Editing a minibinder against a Lysobacter lumazine-binding family protein

This site asks a binder to fit an awkward mix of chemistry: a short helix bearing aromatic and acidic side chains, a proline-containing loop, and the strands beside them. Covering such a surface means burying greasy patches without stranding polar groups. The target is a lumazine-binding family protein from Lysobacter, possibly one domain of it.

Target sequence: MLASALVLLLPWCGAAAQAQAAPSPEANKLVPTASAEDYAAVRKVLDRYIEAGRQGKSELMRTAFLPQATIHGLAPDGSLSGGPIRSLFDYIDSAPAAKQLQAQIVSIEIVGSVAQVRVESDHWNGARYSDLFQLLKVGGEWKILSKIYHTH

Starting binder, 66 residues: MEESLEEEIERLYQRVQRVAREAGKLFQFSKSRKAKEYRKAFRAYKNAPESEKLKYAREILRILQQ

Predicted structure:
């Protein structure tokens, strides 16, 4: 007479060693942080901004900006001016086309997914501006998050 | 020689462009009622068909000369 051995069936998953999932192609694609293509793409974004000012049509610049973007500068009395980027669009649409606008992209600095651009503008309907832009690369596209301006 | 209607209309349009340069600095991002009224009138002027541009040009000049 043999005593019955109670076999404890533990709910151990007898899984074979799981092969590690290969990284997805998108997860392994590294965009160069300062490629020639990145500089060209950032320049094109700023060209849309400049051309919208020249034509007085904010629709030409809207896709250059993130929806969350802002614009700020100081009013002549030193107070903070600006707000959501819609304020820039409203200004452009309610001002003449700046047909004599002379704008220069003076510098482009790119660090990973972040960029900074300086634009010097003259003859913007009689005004001279210095602008600093900050951009992000979101979903593979460069977009402006912030514009700060100085009126000369 | 007397100025034609077409010449008067063009002169008014050129005047609107000239004064808008100066108003841009004064009203840029302003929340005042005058600035909002100016911006609304200027947008209407830019988007109007030619047959209606004259009335908006006069409205802009009225707002700026108050």
């Amino acid at each position: 007479m043999l005593a019955s051995a109670l076999v404890l069936l533990l709910p151990w998953c007898g899984a074979a060693a799981q092969a590690q999932a290969a990284p997805s192609p998108e997860a392994n694609k590294l965009v160069p942080t300062a490629s020639a293509e990145d500089y060209a793409a950032v320049r094109k974004v700023l060209d849309r901004y400049i051309e919208a000012g020249r034509q007085g049509k904010s629709e030409l610049m809207r896709t250059a900006f993130l929806p969350q973007a802002t614009i700020h500068g100081l009013a002549p009395d030193g107070s903070l001016s600006g707000g959501p980027i819609r304020s820039l669009f409203d200004y452009i649409d309610s001002a003449p086309a700046a047909k004599q606008l002379q704008a220069q992209i003076v510098s482009i600095e790119i660090v990973g997914s972040v960029a900074q651009v300086r634009v010097e503008s003259d003859h913007w309907n009689g005004a001279r501006y210095s602008d600093l832009f900050q951009l992000l690369k979101v979903g593979g596209e460069w977009k402006i998050l912030s514009k700060i301006y100085h009126t000369h | 020689m007397e100025e034609s209607l077409e010449e008067e209309i063009e002169r008014l349009y050129q005047r609107v462009q000239r004064v808008a340069r100066e108003a841009g600095k004064l009203f840029q991002f302003s929340k005042s009622r005058k600035a909002k009224e100016y911006r609304k009138a200027f947008r209407a002027y830019k988007n109007a068909p030619e047959s209606e541009k004259l009335k908006y040009a006069r409205e802009i000049l009225r707002i700026l000369q108050q």

Every structure and every effect on binding here is computed rather than measured. Each mutant is compared with the template, the best design so far. Edited positions belong to the binder, and the residues they touch belong to the target.

1. Does R21K/F42L hurt binding? Prediction: yes, it does. In the template, R21 on the binder's first helix rests against target N125, while F42 on the second covers S94, A95 and P96. Both replacements are conservative but smaller, and the mutant cannot be placed reliably, so keeping charge and greasiness may not be enough.

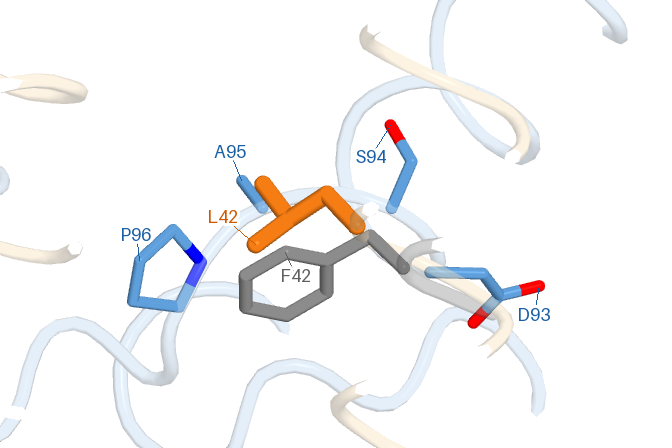
F42L beside target D93 to P96, with the old side chain gray, the new one orange and target residues blue. Dashes in these pictures mark polar contacts in a single prediction; the description keeps to bonds found in a majority of the models.

2. If only improvements make the cut, does A20P/Q28E qualify? Prediction: it doesn't; binding goes down. A20 sits against P96, and Q28 leans on Y91 while hydrogen bonding to Y129. No clear pose emerges for the mutant. Proline may disrupt the first helix, and glutamate brings a charge beside aromatic rings.

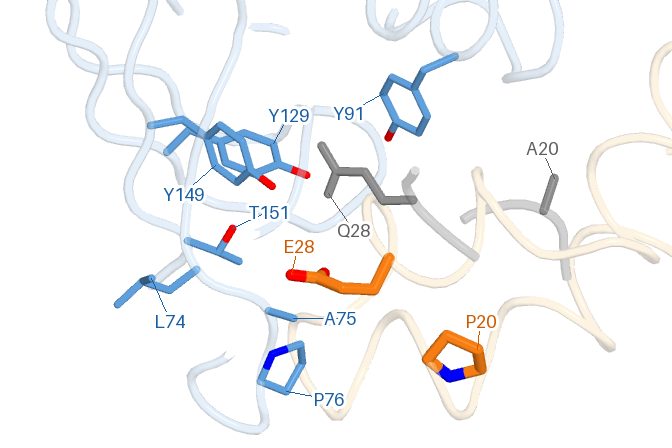
Q28E and A20P, overlaid on the template's pose, with target Y91, Y129 and Y149.

3. What does K25W/K46Y do to affinity? Prediction: it lowers it. K25 touches A127, while K46 hydrogen bonds to the backbone of G56, I92, D93 and A95, around the end of the target helix. Lysine's ammonium group suits clustered carbonyl oxygens in a way tyrosine probably cannot copy. The mutant's placement is uncertain.

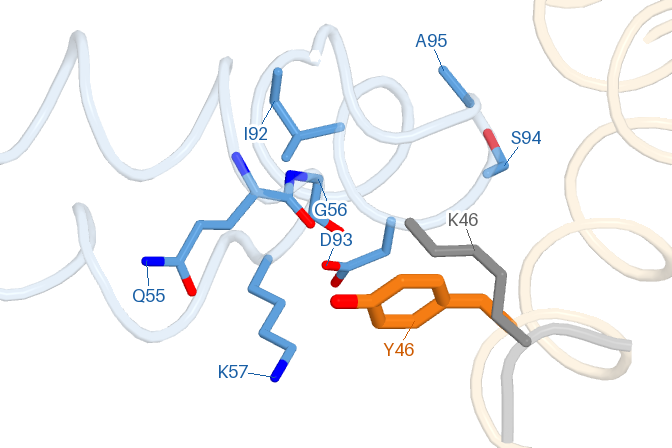
K46Y, overlaid on the template's pose, near target G56 and I92 to A95.

4. How would you sum up Q17L/F42M? Prediction: reduced binding. Q17, on the first helix, and F42 both touch P96. Leucine and methionine look like reasonable neighbors for proline, yet no dependable complex results. Losing the flat ring at 42 is one possible cause.

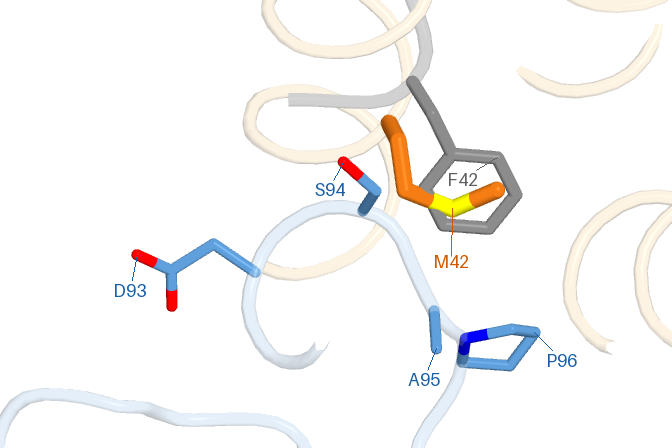
F42M next to target D93, S94, A95 and P96.

5. Should R43F/K46N go into affinity maturation? Prediction: no; it seems to undermine binding. The edits remove two second-helix charges: R43, which forms a salt bridge with D90, and K46, which reaches the target backbone. Asparagine may be too short for that job, and the binder finds no convincing position.

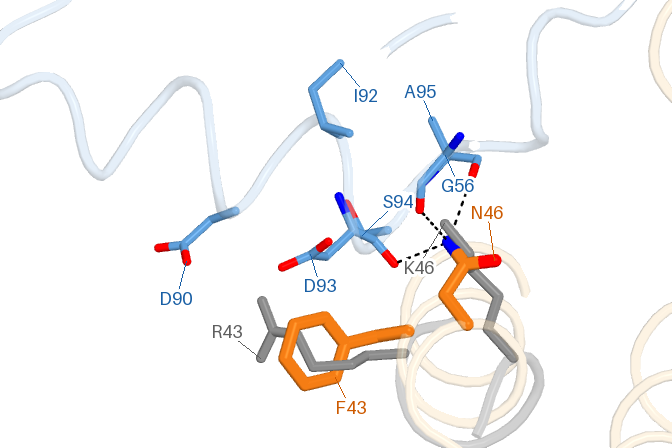
K46N and R43F with target G56, D90 and I92 to A95.

6. What does K25R/R43V do to binding? Prediction: it strengthens it greatly. The binder shifts. Where K25 touched A127, R25 lies against Y91 and hydrogen bonds to the N125 backbone, dual work that suits a flat guanidinium group. V43 gives up the D90 salt bridge and rests on D93, and the binder's Y38 gains a hydrogen bond to the S94 backbone. The salt bridge thus looks dispensable, though neither edit can take sole credit. This mutant becomes the template.

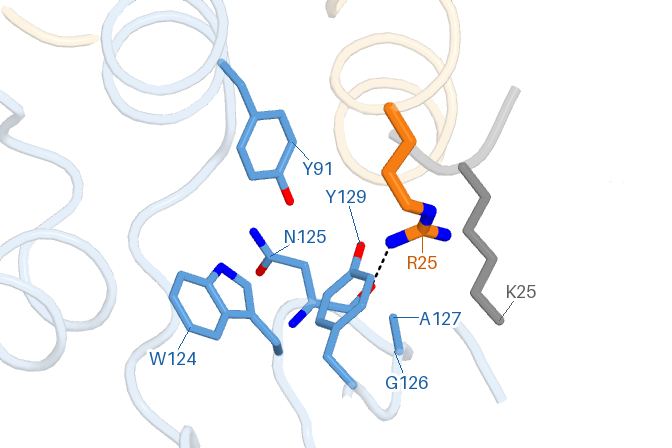
K25R near target Y91, N125, A127 and Y129.

7. Does Q28D/Y38T hurt binding? Prediction: yes, binding weakens. Both side chains get shorter: D28 loses Y91, and T38 only grazes S94, without the hydrogen bond. The binder moves, its F29 leaving Y149. Its L26 and F27 now meet Y91 and I71, and its E6 pairs with target K99, but these gains apparently fail to compensate.

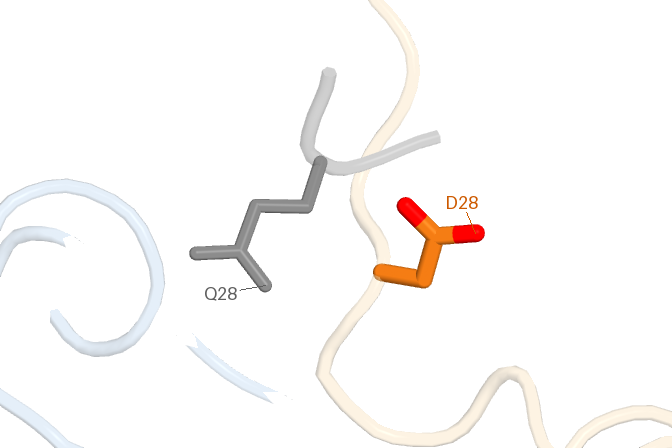
Q28D, with the old binder overlaid on the new pose and no target residue near enough to draw.

8. Does Q28Y/F29G qualify as an improvement? Prediction: it doesn't; binding drops sharply. Y28 keeps the Y91 contact and adds a hydrogen bond to Y149. However, F29, in the loop after the first helix, was covering S81, G82, S87 and Y149, and glycine holds none of them. The missing ring probably outweighs the new bond.

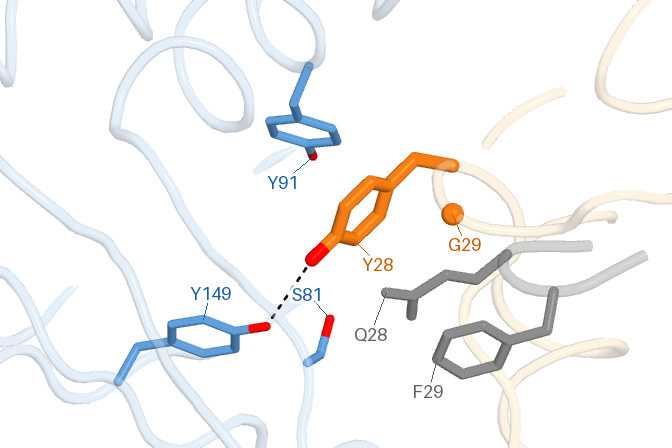
Q28Y and F29G, with the old binder overlaid on the new pose, near target S81, Y91 and Y149.

9. What does R21H/G24F do to affinity? Prediction: it lowers it substantially. R21 reaches N125, while G24, on the same helix, just brushes Y91 and S94. Phenylalanine may be too large for that gap, and histidine too short to replace arginine. The model offers no trustworthy arrangement.

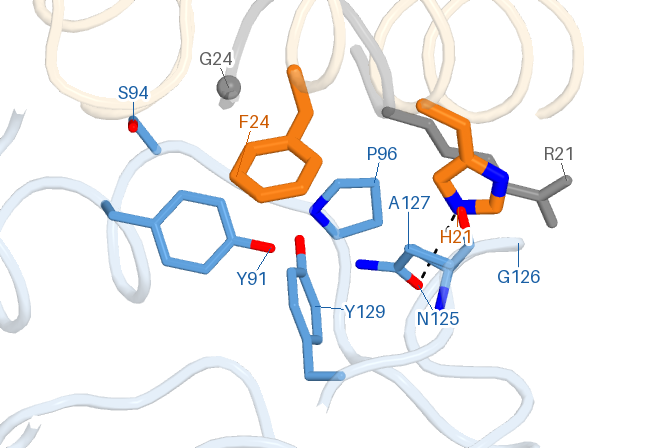
R21H and G24F with target Y91, S94, P96 and N125.

10. What is the overall effect of Q17F/Q28H? Prediction: much reduced binding. Rings replace the flexible glutamines that lie against P96 and Y91, and the docking becomes uncertain. Rings often pair well with proline and tyrosine, so the old contacts do not explain this loss.

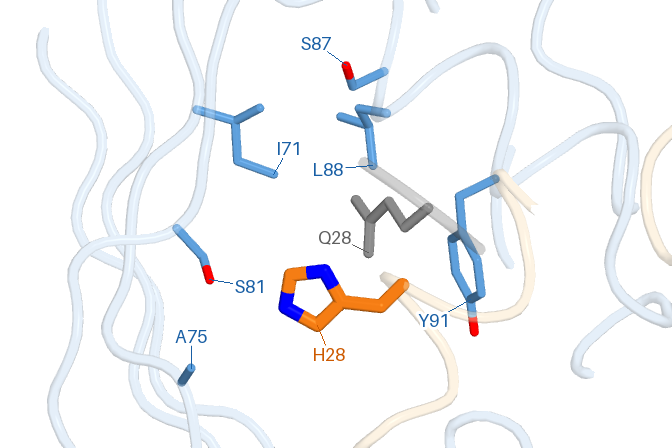
Q28H, overlaid on the template's pose, near target I71, L88 and Y91.

11. Is V43A/K46V worth taking forward? Prediction: no; it seems to undermine binding badly. Alanine offers D93 less surface than V43 does, and a valine side chain cannot make K46's hydrogen bonds. The latter looks the bigger sacrifice, although no reliable pose exists to check.

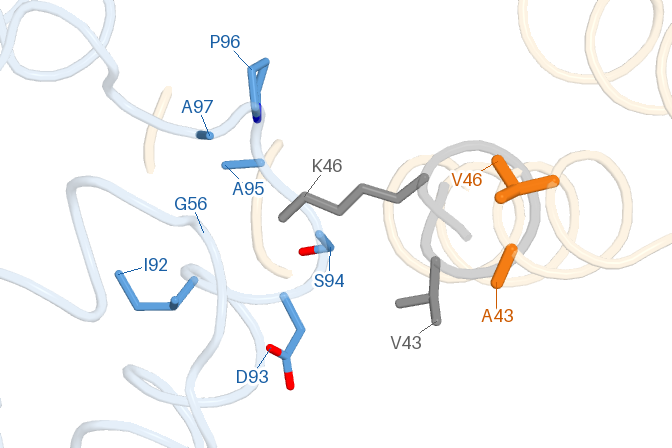
K46V and V43A, overlaid on the template's pose, with target G56 and I92 to A97.

12. What does R21V/K46S do to binding? Prediction: it weakens it severely. Two long, positive side chains become short and neutral, leaving no well-defined complex. Valine probably falls short of N125, and serine's hydroxyl is unlikely to reach the backbone groups that K46 engages.

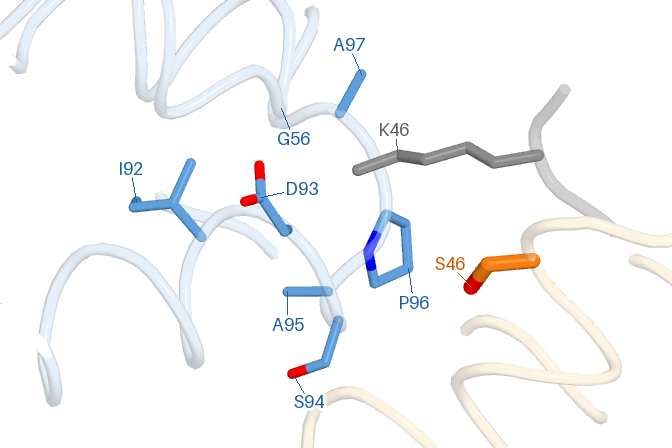
K46S beside target G56 and I92 to A97.

13. Does R21N/R25P hurt binding? Prediction: yes, badly. These arginines sit a helical turn apart, and both contact N125, with R25 also lying on Y91. Proline cannot supply R25's hydrogen bond and may kink the helix. The binder's position is left in doubt.

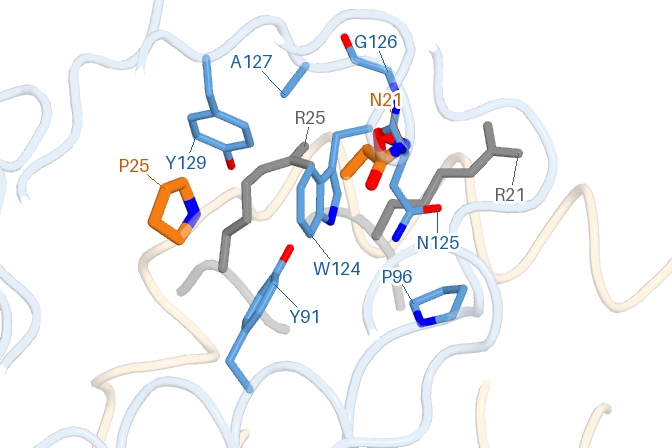
R25P and R21N near target Y91, P96 and N125.

14. Does F29E/F42Q make the cut? Prediction: it doesn't; binding falls steeply. One phenylalanine covers the patch around G82, the other S94 to P96. Polar replacements are costlier to bury and lack a broad, flat face, which may be why no credible pose remains.

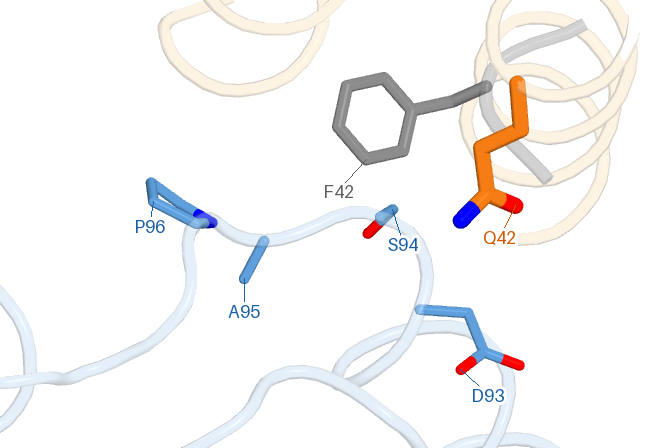
F42Q alongside target D93 to P96.

15. What does F29H/K46R do to affinity? Prediction: it lowers it considerably. Position 29 keeps a ring and 46 keeps its charge, yet the model cannot settle on a complex. Histidine may be too polar for F29's patch, or arginine the wrong shape for K46's backbone niche.

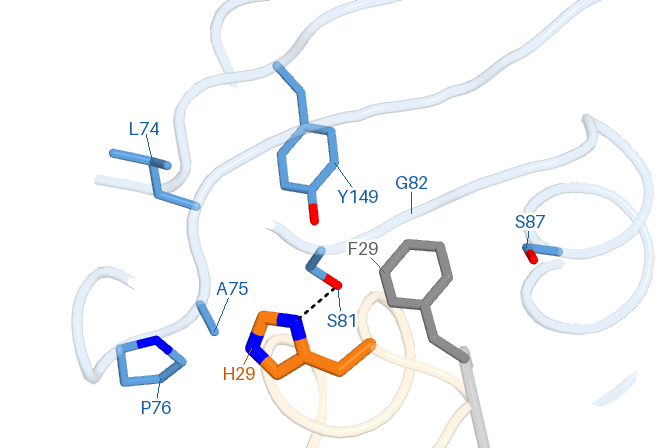
F29H with target S81, G82, S87 and Y149.

16. How would you sum up Q28M/F42L? Prediction: greatly reduced binding. Methionine is a plausible partner for Y91, which Q28 touches, but leucine takes the ring away from S94 to P96, and the placement is unreliable. F42L also features in mutant 1, which casts suspicion on it without proving the case.

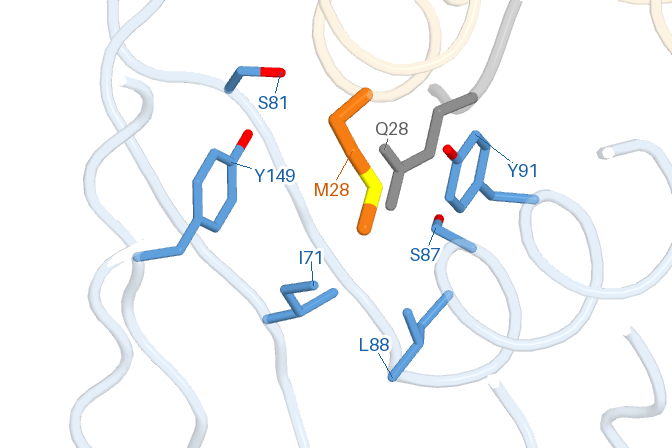
Q28M near target I71, S87, L88 and Y91.

17. Should R25N/Q28H go into affinity maturation? Prediction: no; it seems to damage binding heavily. Both original residues lie on Y91, and asparagine probably cannot stretch to the N125 backbone as R25 does. As in mutant 10, which shares Q28H, no firm binding mode appears.

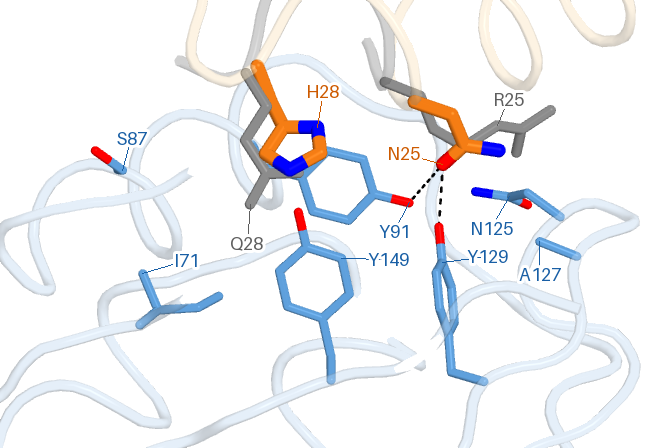
R25N and Q28H with target Y91, N125, Y129 and Y149.

18. What does R25H/R39Q do to binding? Prediction: it weakens it a great deal. H25 touches Y129 but gives up both Y91 and the N125 hydrogen bond. On the second helix, Q39 keeps R39's contact with S94 but loses D90. Arginine's reach and charge may matter at either position.

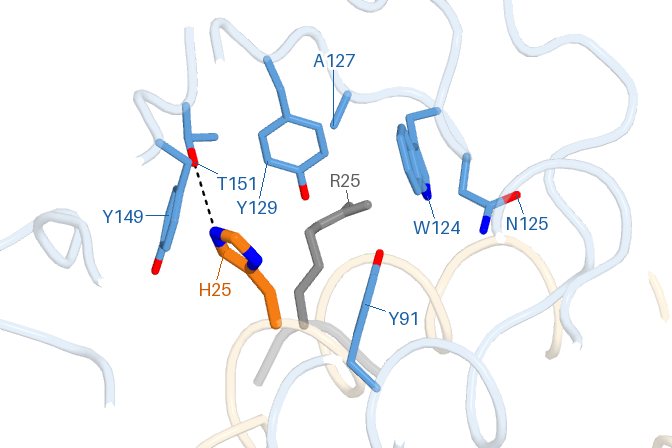
R25H among target Y91, N125, A127 and Y129.

19. Does G24A/Q28M hurt binding? Prediction: no, it helps greatly. Where G24 scarcely met the target, A24 nestles against Y91 and A95. M28 retains Y91 and adds L88. A methyl group plausibly fills the small gap and steadies the helix, while methionine extends the nonpolar contact. Since Q28M also appears in the far weaker mutant 16, its companion edit seems to matter. Both edits are kept.

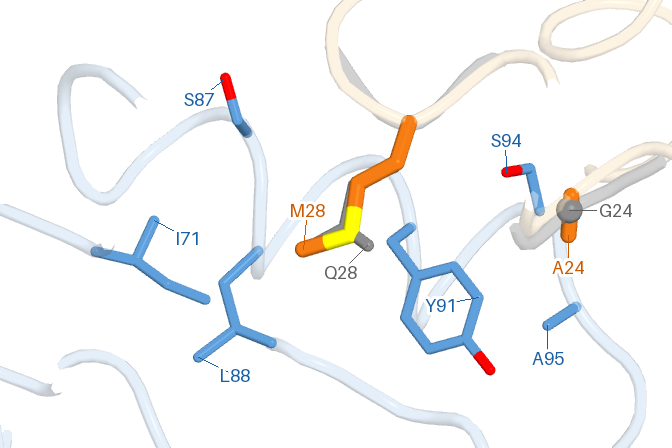
Q28M and G24A with target L88, Y91, S94 and A95.

The best design overall is mutant 19, carrying G24A/K25R/Q28M/R43V. It is predicted to bind far better than the starting binder, and its interface is modelled with confidence.

Final sequence: MEESLEEEIERLYQRVQRVAREAARLFMFSKSRKAKEYRKAFVAYKNAPESEKLKYAREILRILQQ

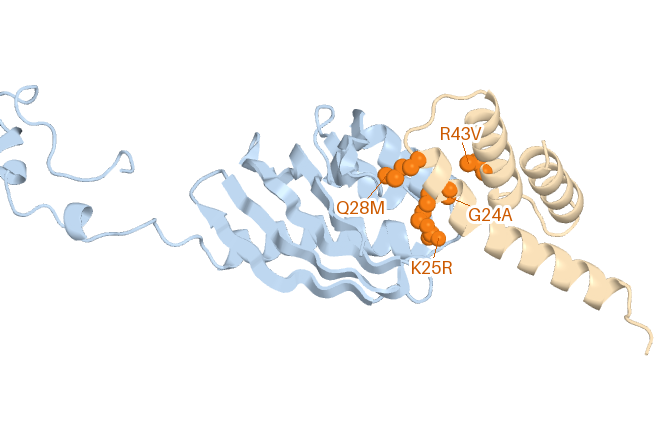
The final complex, with the target pale blue, the binder pale orange and side chains that differ from the start as orange spheres.

What does this target want? Edits always come in pairs here, so each preference is an inference. The predictions favor close nonpolar packing around target Y91, from a small alanine at binder position 24 and a flexible methionine at 28. They favor phenylalanine at 29, covering I71, S81, G82 and S87, and at 42, covering S94 to P96, with Q17, A20 and R21 also meeting P96.

The favored hydrogen bonds go to the target's backbone: R25 to N125, Y38 to S94, and K46 to the niche at the end of the target helix. R21 and R39 provide long side chains against N125 and D90, while valine suffices at 43.

The predictions argue against proline in the first helix, a bulky ring at 24, acidic residues or histidine at 28, and shortening R25. Every mutant that replaces R21, F29, F42 or K46 is predicted to bind more weakly, even when the substitute is chemically similar.